Client: The target is an ATPase from Marinobacterium: MQIDTFRDIIHWTKAYHQQLSDSLKKSSDANRDEKARLLLDYLSEHEAKLARAVDAFEKSDNLKALNTWVMEYLDKKPIKSFAQIDAPFADLSAEEIIQRVEEEHRDIVELYKFLAGRAVATPAVDLLEELAALERHEAMRLSNASNMLGDI

The starting design is a 66-residue minibinder: GKKMSKKELIEKLKKEFAKYVGDLSPIVKSVAKHNGGDEAVEIVKEAVEDQLYFLFIILYIALDRN

Backbone model:
Amino acid sequence: MQIDTFRDIIHWTKAYHQQLSDSLKKSSDANRDEKARLLLDYLSEHEAKLARAVDAFEKSDNLKALNTWVMEYLDKKPIKSFAQIDAPFADLSAEEIIQRVEEEHRDIVELYKFLAGRAVATPAVDLLEELAALERHEAMRLSNASNMLGDI
Amino acid sequence: GKKMSKKELIEKLKKEFAKYVGDLSPIVKSVAKHNGGDEAVEIVKEAVEDQLYFLFIILYIALDRN
């Protein structure tokens, strides 16, 4: 995917979370562990909510920052193709699912940090840092859950 | 080895929930900044409910692992 503006970054992030949501739901239909299915259903709905919430950044008063930037980045953290893997979480335990989804959010944090380092205007840096903070918060939620399950 | 008791797990989940409530999601804060107080209340309510449900799922998984 080619990213030329911050609007493209918002659209990419929304699409990524929607694809992850669809992959989690498809995996829930195929996972034979009742507890893993419950977790997958929750995570799928949560990722869909994230896609909608990220879309709200496009409607914010920061639209000027979104329209004044052209950025081309695709080379460091490739978009994973969940469509090529049928039900990728279907054989995972609940703990493995949490760790895998946490990794996805960490990869997005790294992407936004990379882009923020290349942005030249303060509104662009601020927006990218807000997006990175969202993804970091999600990764931390999942990390804490994984640690609690590992302590048992 | 020693396992975390059910009471210890519940207390840990209470602490994680309290920390989450005190440290709102950045996107909730951004929307509240731009959209006003009534909308901010609904976003906080939804985020709290989502986190509470997530922690209950974790509790269910943890209690069944024995």
């Amino acid at each position: 995917m080619q990213i030329d503006t911050f609007r493209d970054i918002i659209h990419w992030t929304k699409a990524y979370h929607q694809q992850l949501s669809d992959s989690l739901k498809k995996s829930s239909d195929a996972n034979r562990d009742e507890k893993a299915r419950l977790l997958l259903d929750y995570l799928s709905e949560h990722e869909a909510k994230l896609a909608r919430a990220v879309d709200a950044f496009e409607k914010s008063d920061n639209l000027k920052a979104l329209n004044t930037w052209v950025m081309e980045y695709l080379d460091k953290k490739p978009i994973k193709s969940f469509a090529q893997i049928d039900a990728p979480f279907a054989d995972l335990s609940a703990e493995e699912i949490i760790q895998r989804v946490e990794e996805e959010h960490r990869d997005i944090v790294e992407l936004y940090k990379f882009l923020a380092g290349r942005a030249v205007a303060t509104p662009a840096v601020d927006l990218l840092e807000e997006l990175a903070a969202l993804e970091r918060h999600e990764a931390m939620r999942l990390s804490n859950a994984s640690n609690m399950l590992g302590d048992i | 080895g020693k396992k975390m008791s059910k009471k210890e797990l519940i207390e840990k989940l209470k602490k994680e929930f309290a920390k989450y409530v005190g440290d709102l999601s950045p996107i909730v804060k951004s929307v509240a900044k731009h959209n006003g107080g009534d909308e901010a209340v609904e976003i906080v309510k939804e985020a709290v409910e989502d986190q509470l449900y997530f922690l209950f799922i974790i509790l269910y998984i943890a209690l069944d692992r024995n």

Consultant: All structures and outcomes here come from computation, and none from experiment.

Client: What does the substitution I43E do in the first trial?

Consultant: It makes no appreciable difference in silico, so the starting design remains the running best. Position 43, in the binder's second helix, has no lasting contact with the target as either isoleucine or glutamate, which probably explains why it tolerates a charge.

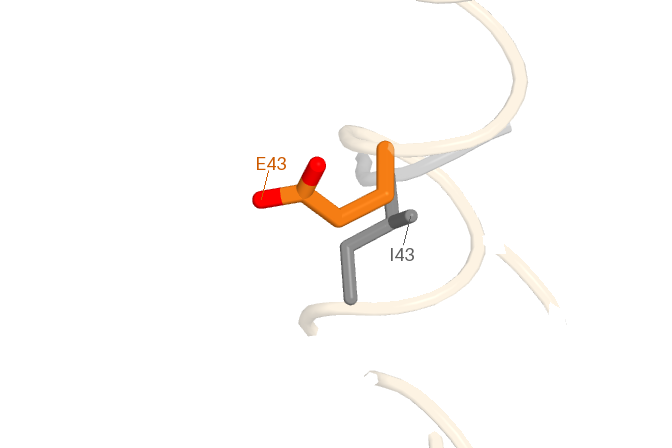
I43E, with no target residue near enough to draw; close-ups show old side chains in gray, new ones in orange and target residues in blue. Each close-up shows one of several predicted models, with close polar atoms joined by dashes; some don't hold up in repeat predictions, and the text doesn't count them.

Client: What about K3R, M4Y and D50S together?

Consultant: The modelled interface improves, and all three enter the running best. In the binder's opening loop, Arg3 stays clear of the target, while Tyr4 rests on target Ile152 and Met4 only grazed Asp151. In the second helix, Ser50 gives up the aspartate's salt bridge to target Lys49 but still hydrogen-bonds to Tyr42 and His46. A small neutral hydroxyl seems sufficient there, though no substitution can be credited individually.

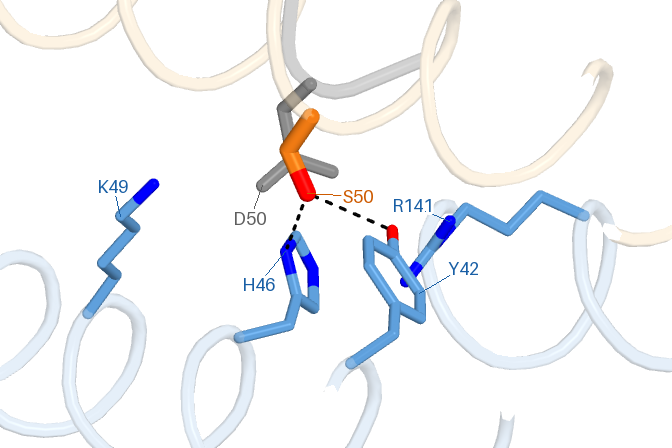
D50S with target Tyr42, His46, Lys49 and Arg141.

Client: How does L24F compare?

Consultant: It underperforms in silico and is dropped. Leu24, in the binder's first helix, lies against target His137, whereas phenylalanine finds no stable partner. Binder Ile27 also loses its packing on His137, suggesting that the rigid ring fits this patch less well.

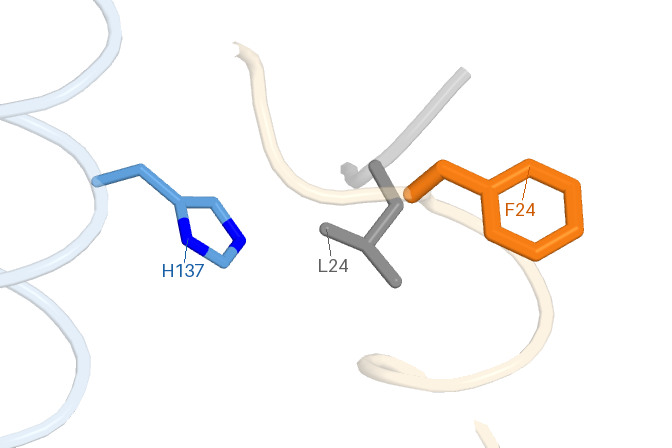
L24F with target His137.

Client: And E16D, D23P and E39N?

Consultant: The modelled interface deteriorates sharply. Binder Glu16 packs and hydrogen-bonds with target Asn144, and the shorter aspartate does neither. Pro23 skims target His137 as aspartate did, but may strain the first helix. Asn39 loses the glutamate's faint contacts with target Ala56 and Lys59. Their separate costs are unknown.

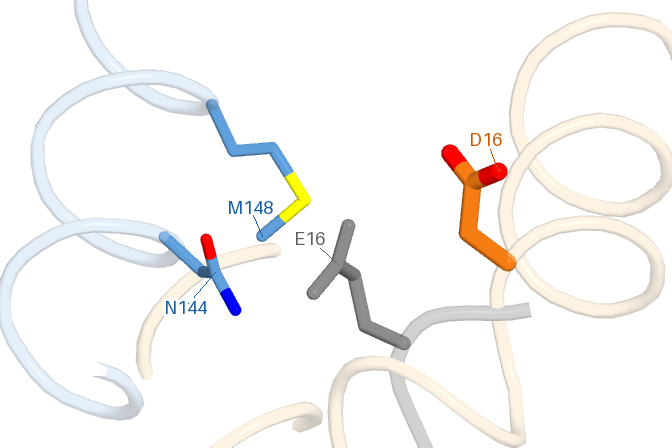
E16D with target Asn144 and Met148.

Client: What happens with K33V, H34Q and I58F?

Consultant: That design underperforms by a wide margin in silico. Val33 cannot make the lysine's salt bridge to target Glu130. Binder His34 hydrogen-bonds to target Ser60 and Glu130 and also packs against Phe57 and Leu127, while glutamine merely rests on Ser60. Phe58 touches more of the target than isoleucine did, so the weakened hold around Glu130 is a plausible cause, although the ring's bulk may contribute.

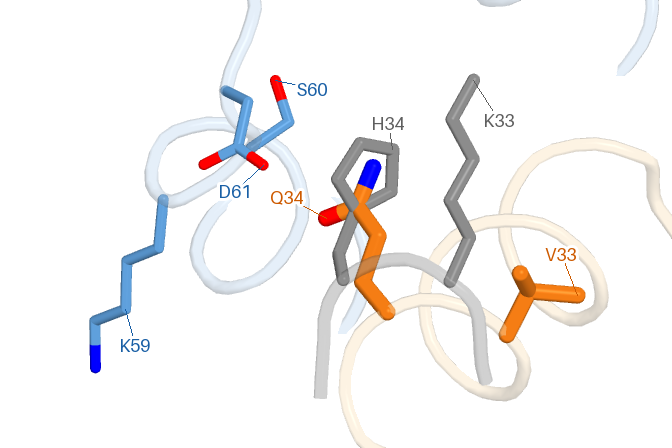
H34Q and K33V with target Lys59, Ser60 and Asp61, the old binder overlaid on the new pose.

Client: What does N35W do by itself?

Consultant: The modelled interface holds about level, and the running best stays. Binder Asn35 hydrogen-bonds to the backbone of target Ala56 and packs against that residue. Tryptophan keeps only the packing, so that bond appears dispensable and the large ring brings no evident gain.

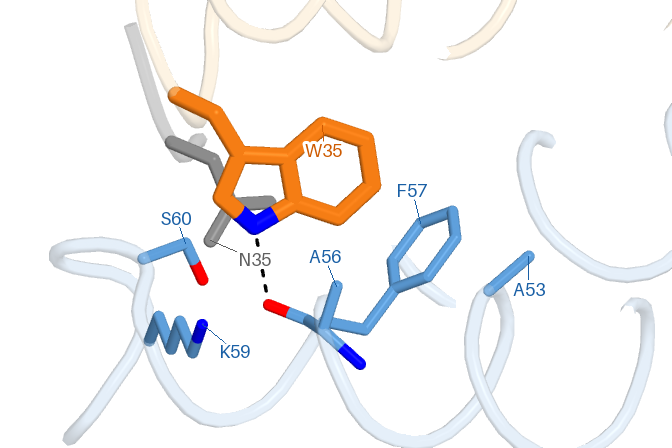
N35W with target Ala53, Ala56, Phe57, Lys59 and Ser60.

Client: Next, Y20K, I61S and R65W?

Consultant: They underperform badly in silico, leaving no reliable placement of the binder. In the running best, Tyr20 lies on target His137 and Arg141, Ile61 on Lys35 and Leu149, and Arg65 hydrogen-bonds to the Leu149 backbone. Lysine might be repelled by Arg141, and serine offers little nonpolar surface, but the new contacts are unknown.

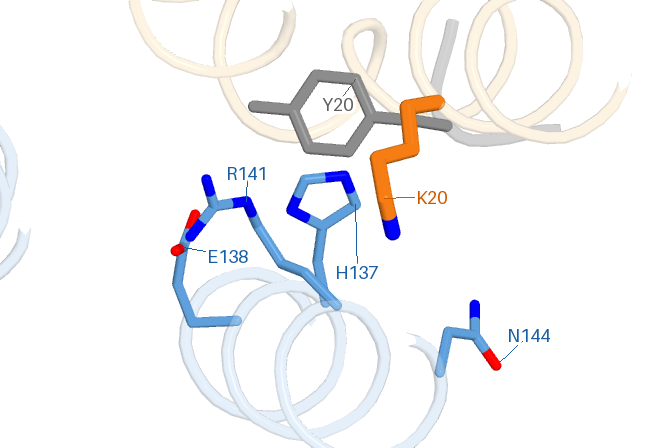
Y20K with target His137, Glu138, Arg141 and Asn144.

Client: How do L13Y, E16P and L24M fare?

Consultant: The modelled interface deteriorates, and the binder shifts position. Tyr13 loses the leucine's packing on target Met148, Pro16 lets go of Asn144, and Met24 keeps the contact with His137. Proline lacks the backbone hydrogen-bond donor a helix relies on, so distortion of the first helix is one possible reason.

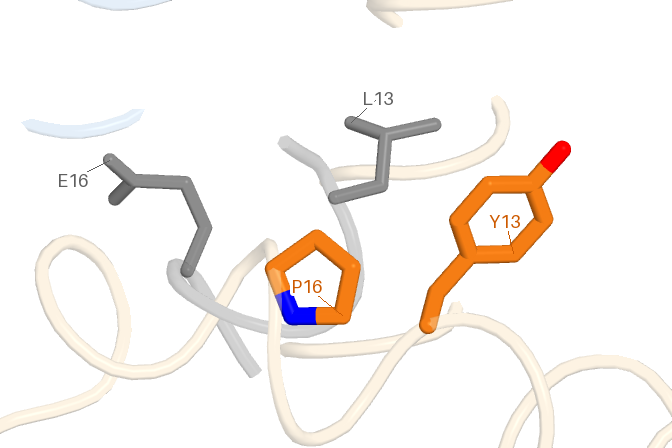
E16P and L13Y, the old binder overlaid on the new pose, with no target residue close enough to draw.

Client: What about I27V, S30R and R65F?

Consultant: This combination underperforms in silico. Binder Ile27 packs on target Leu134 and His137, but the shorter valine only brushes Leu134. Arg30 loses the serine's hydrogen bond to target Glu130 and forms no salt bridge, despite the complementary charge. Phe65 hardly reaches target Ile152 and gives up the arginine's bond to the Leu149 backbone. Any of these losses could matter.

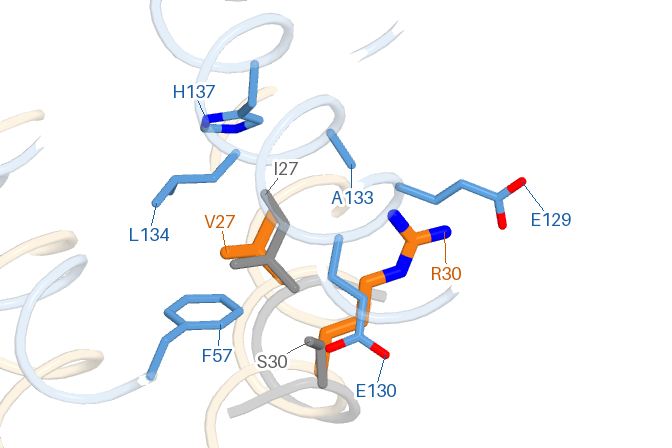
S30R and I27V with target Phe57, Glu129, Glu130, Ala133, Leu134 and His137.

Client: And E16Q, V31E and I57F?

Consultant: The modelled interface deteriorates severely, with no trustworthy bound arrangement. Binder Ile57 normally nestles against target Leu38, Leu39 and Tyr42, where a ring may be too bulky. Glu31 would put a charge near target Phe57, which valine lightly touched, and Gln16 alters the partner of target Asn144. The cause remains unresolved.

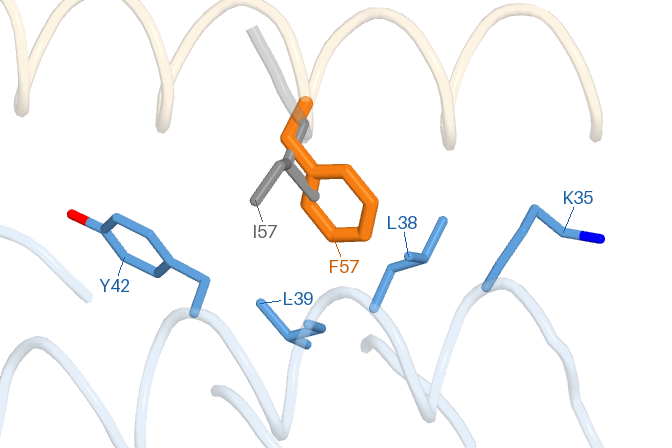
I57F with target Lys35, Leu38, Leu39 and Tyr42.

Client: What comes of L24D, A62S and R65N?

Consultant: In silico they underperform heavily, and the binder cannot be placed with confidence. Aspartate replaces the leucine lying on target His137, serine adds polarity near target Leu149 and Ile152, and asparagine shortens the arginine that packs on both. Together they presumably remove useful nonpolar contact.

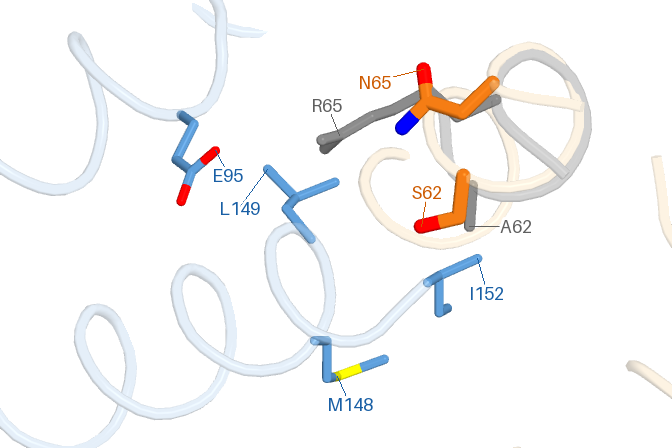
R65N and A62S with target Glu95, Met148, Leu149 and Ile152.

Client: What does E39K do alone?

Consultant: It outperforms the running best in silico and is carried forward. Binder Glu39 lightly touches target Ala56 and Lys59, and lysine just grazes Ala56. No new bond appears, so the contacts don't explain the gain. Longer-range electrostatics or an effect on the binder's own fold is possible.

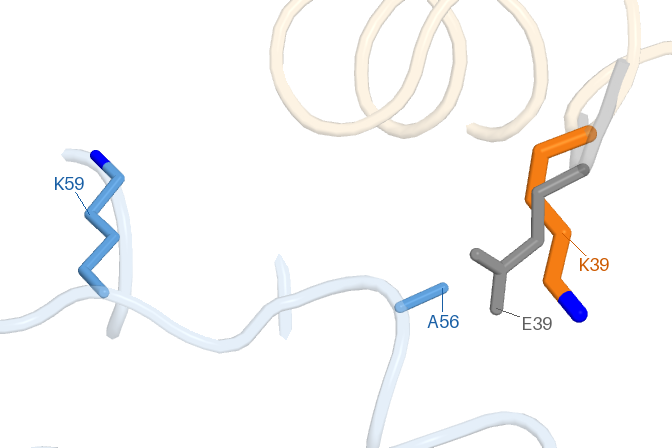
E39K with target Ala56 and Lys59.

Client: And Q51V?

Consultant: Here the modelled interface deteriorates. Gln51, in the binder's second helix, hydrogen-bonds to target Arg141 and packs against it. Valine has no side-chain acceptor and scarcely reaches Arg141 or Tyr42. Since this is the only substitution, it is good evidence that the glutamine's reach and polarity matter.

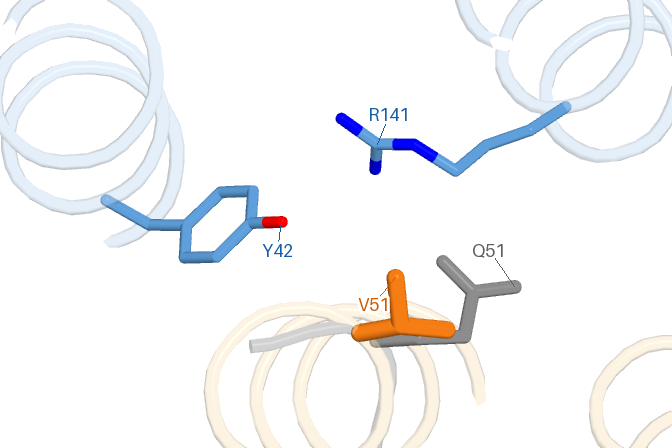
Q51V with target Tyr42 and Arg141.

Client: How about Y20P, A62V and R65S?

Consultant: The design underperforms markedly in silico. Pro20 loses the tyrosine's contacts with target His137 and Arg141 and may bend the first helix. Ser65 loses the arginine's bond to the target's Leu149 backbone and only skims Lys35. Val62 packs more closely on target Ile152 than alanine did, but any benefit is apparently outweighed.

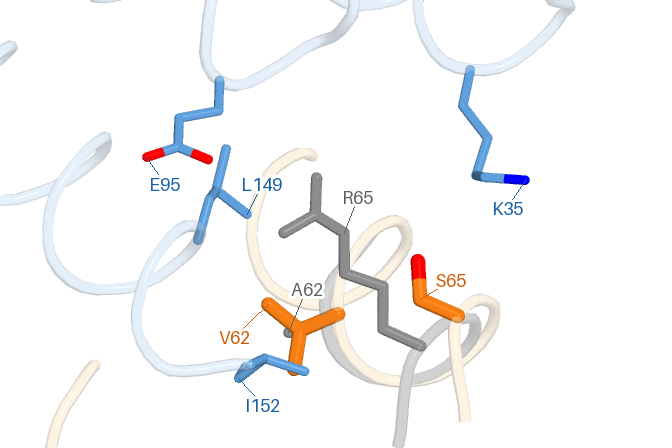
R65S and A62V with target Lys35, Glu95, Leu149 and Ile152.

Client: What happens with E16K, Q51Y and I58R?

Consultant: A steep deterioration of the modelled interface follows, and no dependable complex emerges. Arg58 would bring a charge to the nonpolar patch of target Ala145 and Leu149 that isoleucine covers, which is likely costly. Lys16 and Tyr51 also replace the hydrogen-bonding partners of target Asn144 and Arg141, so the blame may be shared.

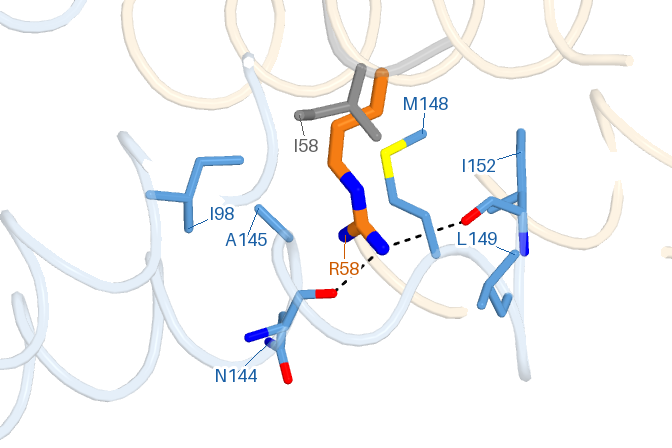
I58R with target Ile98, Asn144, Ala145, Met148, Leu149 and Ile152.

Client: And K12A, E16M and S30Q?

Consultant: They underperform greatly in silico. Ala12 retains little of the lysine's packing on target Met148. Met16 trades the hydrogen bond to target Asn144 for broader packing that includes Ala145 and Met148. Gln30 keeps the serine's contact with target Phe57 but loses Glu130. Binder Leu24 also leaves target His137, so the first helix may sit less well overall.

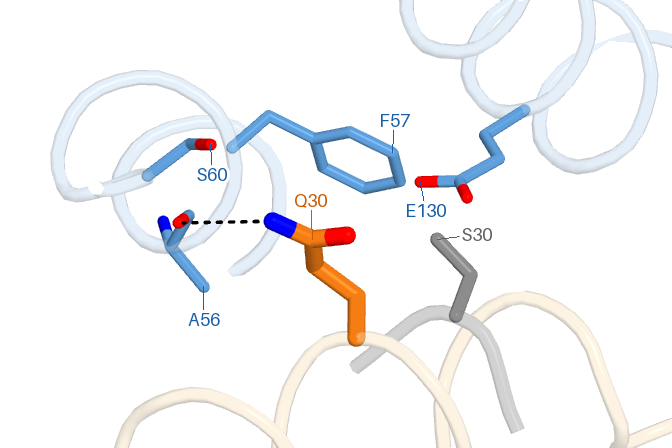
S30Q with target Ala56, Phe57, Ser60 and Glu130.

Client: What about F54Y, I57D and R65H?

Consultant: The modelled interface deteriorates drastically, with no convincing fit to the target. Binder Phe54 sits among target Leu39, Tyr42, Arg141, Leu142 and Ala145, with Ile57 alongside on Leu38, Leu39 and Tyr42. Burying a hydroxyl and a carboxylate there would probably be expensive. His65 may also fall short of the target backbone that arginine reaches.

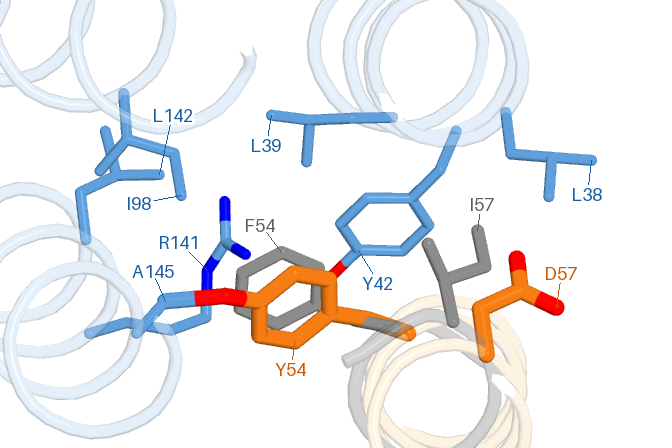
F54Y and I57D with target Leu38, Leu39, Tyr42, Ile98, Arg141, Leu142 and Ala145.

Client: How do L13F, S30I and I58L fare?

Consultant: Together they outperform the running best in silico, and all are kept. Phe13 preserves the leucine's packing on target Met148 and adds Ile152. Ile30 exchanges the serine's hydrogen bond to target Glu130 and contact with Phe57 for packing on Leu134, while still lying against Glu130. Leu58 covers target Ala145 and Leu149 as isoleucine did. Better nonpolar coverage may explain the gain, which comes even though binder Glu16 loses its hydrogen bond to target Asn144.

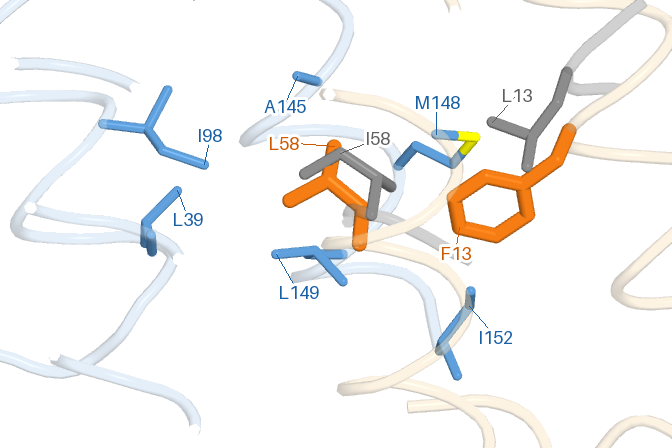
I58L and L13F with target Leu39, Ile98, Ala145, Met148, Leu149 and Ile152.

Client: Which design is best overall?

Consultant: That last one, which carries K3R, M4Y, L13F, S30I, E39K, D50S and I58L. It far outperforms the starting design in silico, and its interface is predicted with confidence. Its sequence is: GKRYSKKELIEKFKKEFAKYVGDLSPIVKIVAKHNGGDKAVEIVKEAVESQLYFLFILLYIALDRN

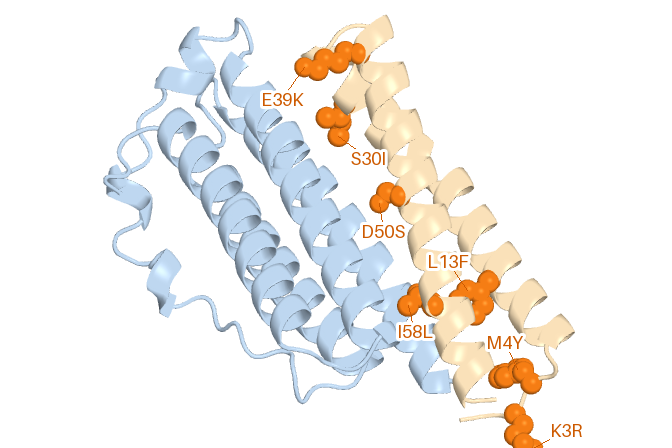
The whole final complex, with the target pale blue, the binder pale orange and side chains that differ from the start as orange spheres.

Client: So what does this target want from a binder?

Consultant: The predictions favor a nonpolar core on the binder's second helix: Phe54 and Ile57 against the target's Leu39 and Tyr42 patch, leucine at 58 over Ala145 and Leu149, and Ile61 against the stem of Lys35. They also favor aromatic binder residues at 4 and 13 by target Ile152, Tyr20 across His137 and Arg141, leucine at 24, and isoleucines at 27 and 30 on Leu134.

Polar binder residues complete the modelled interface. Ser50 bonds to target Tyr42 and His46, Gln51 to Arg141, Lys33 and His34 to Glu130, Asp64 to Lys35, and Arg65 to Glu95. Lysine is favored at binder position 39 for unclear reasons, while 35 and 43 tolerate the changes tried.

The single substitutions argue most directly for keeping Gln51 and Leu24. More tentatively, because the evidence comes from combinations, the predictions favor keeping Glu16 and Arg65, and avoiding prolines in the first helix, charged or polar groups in the nonpolar core, and rings at 57 and 58.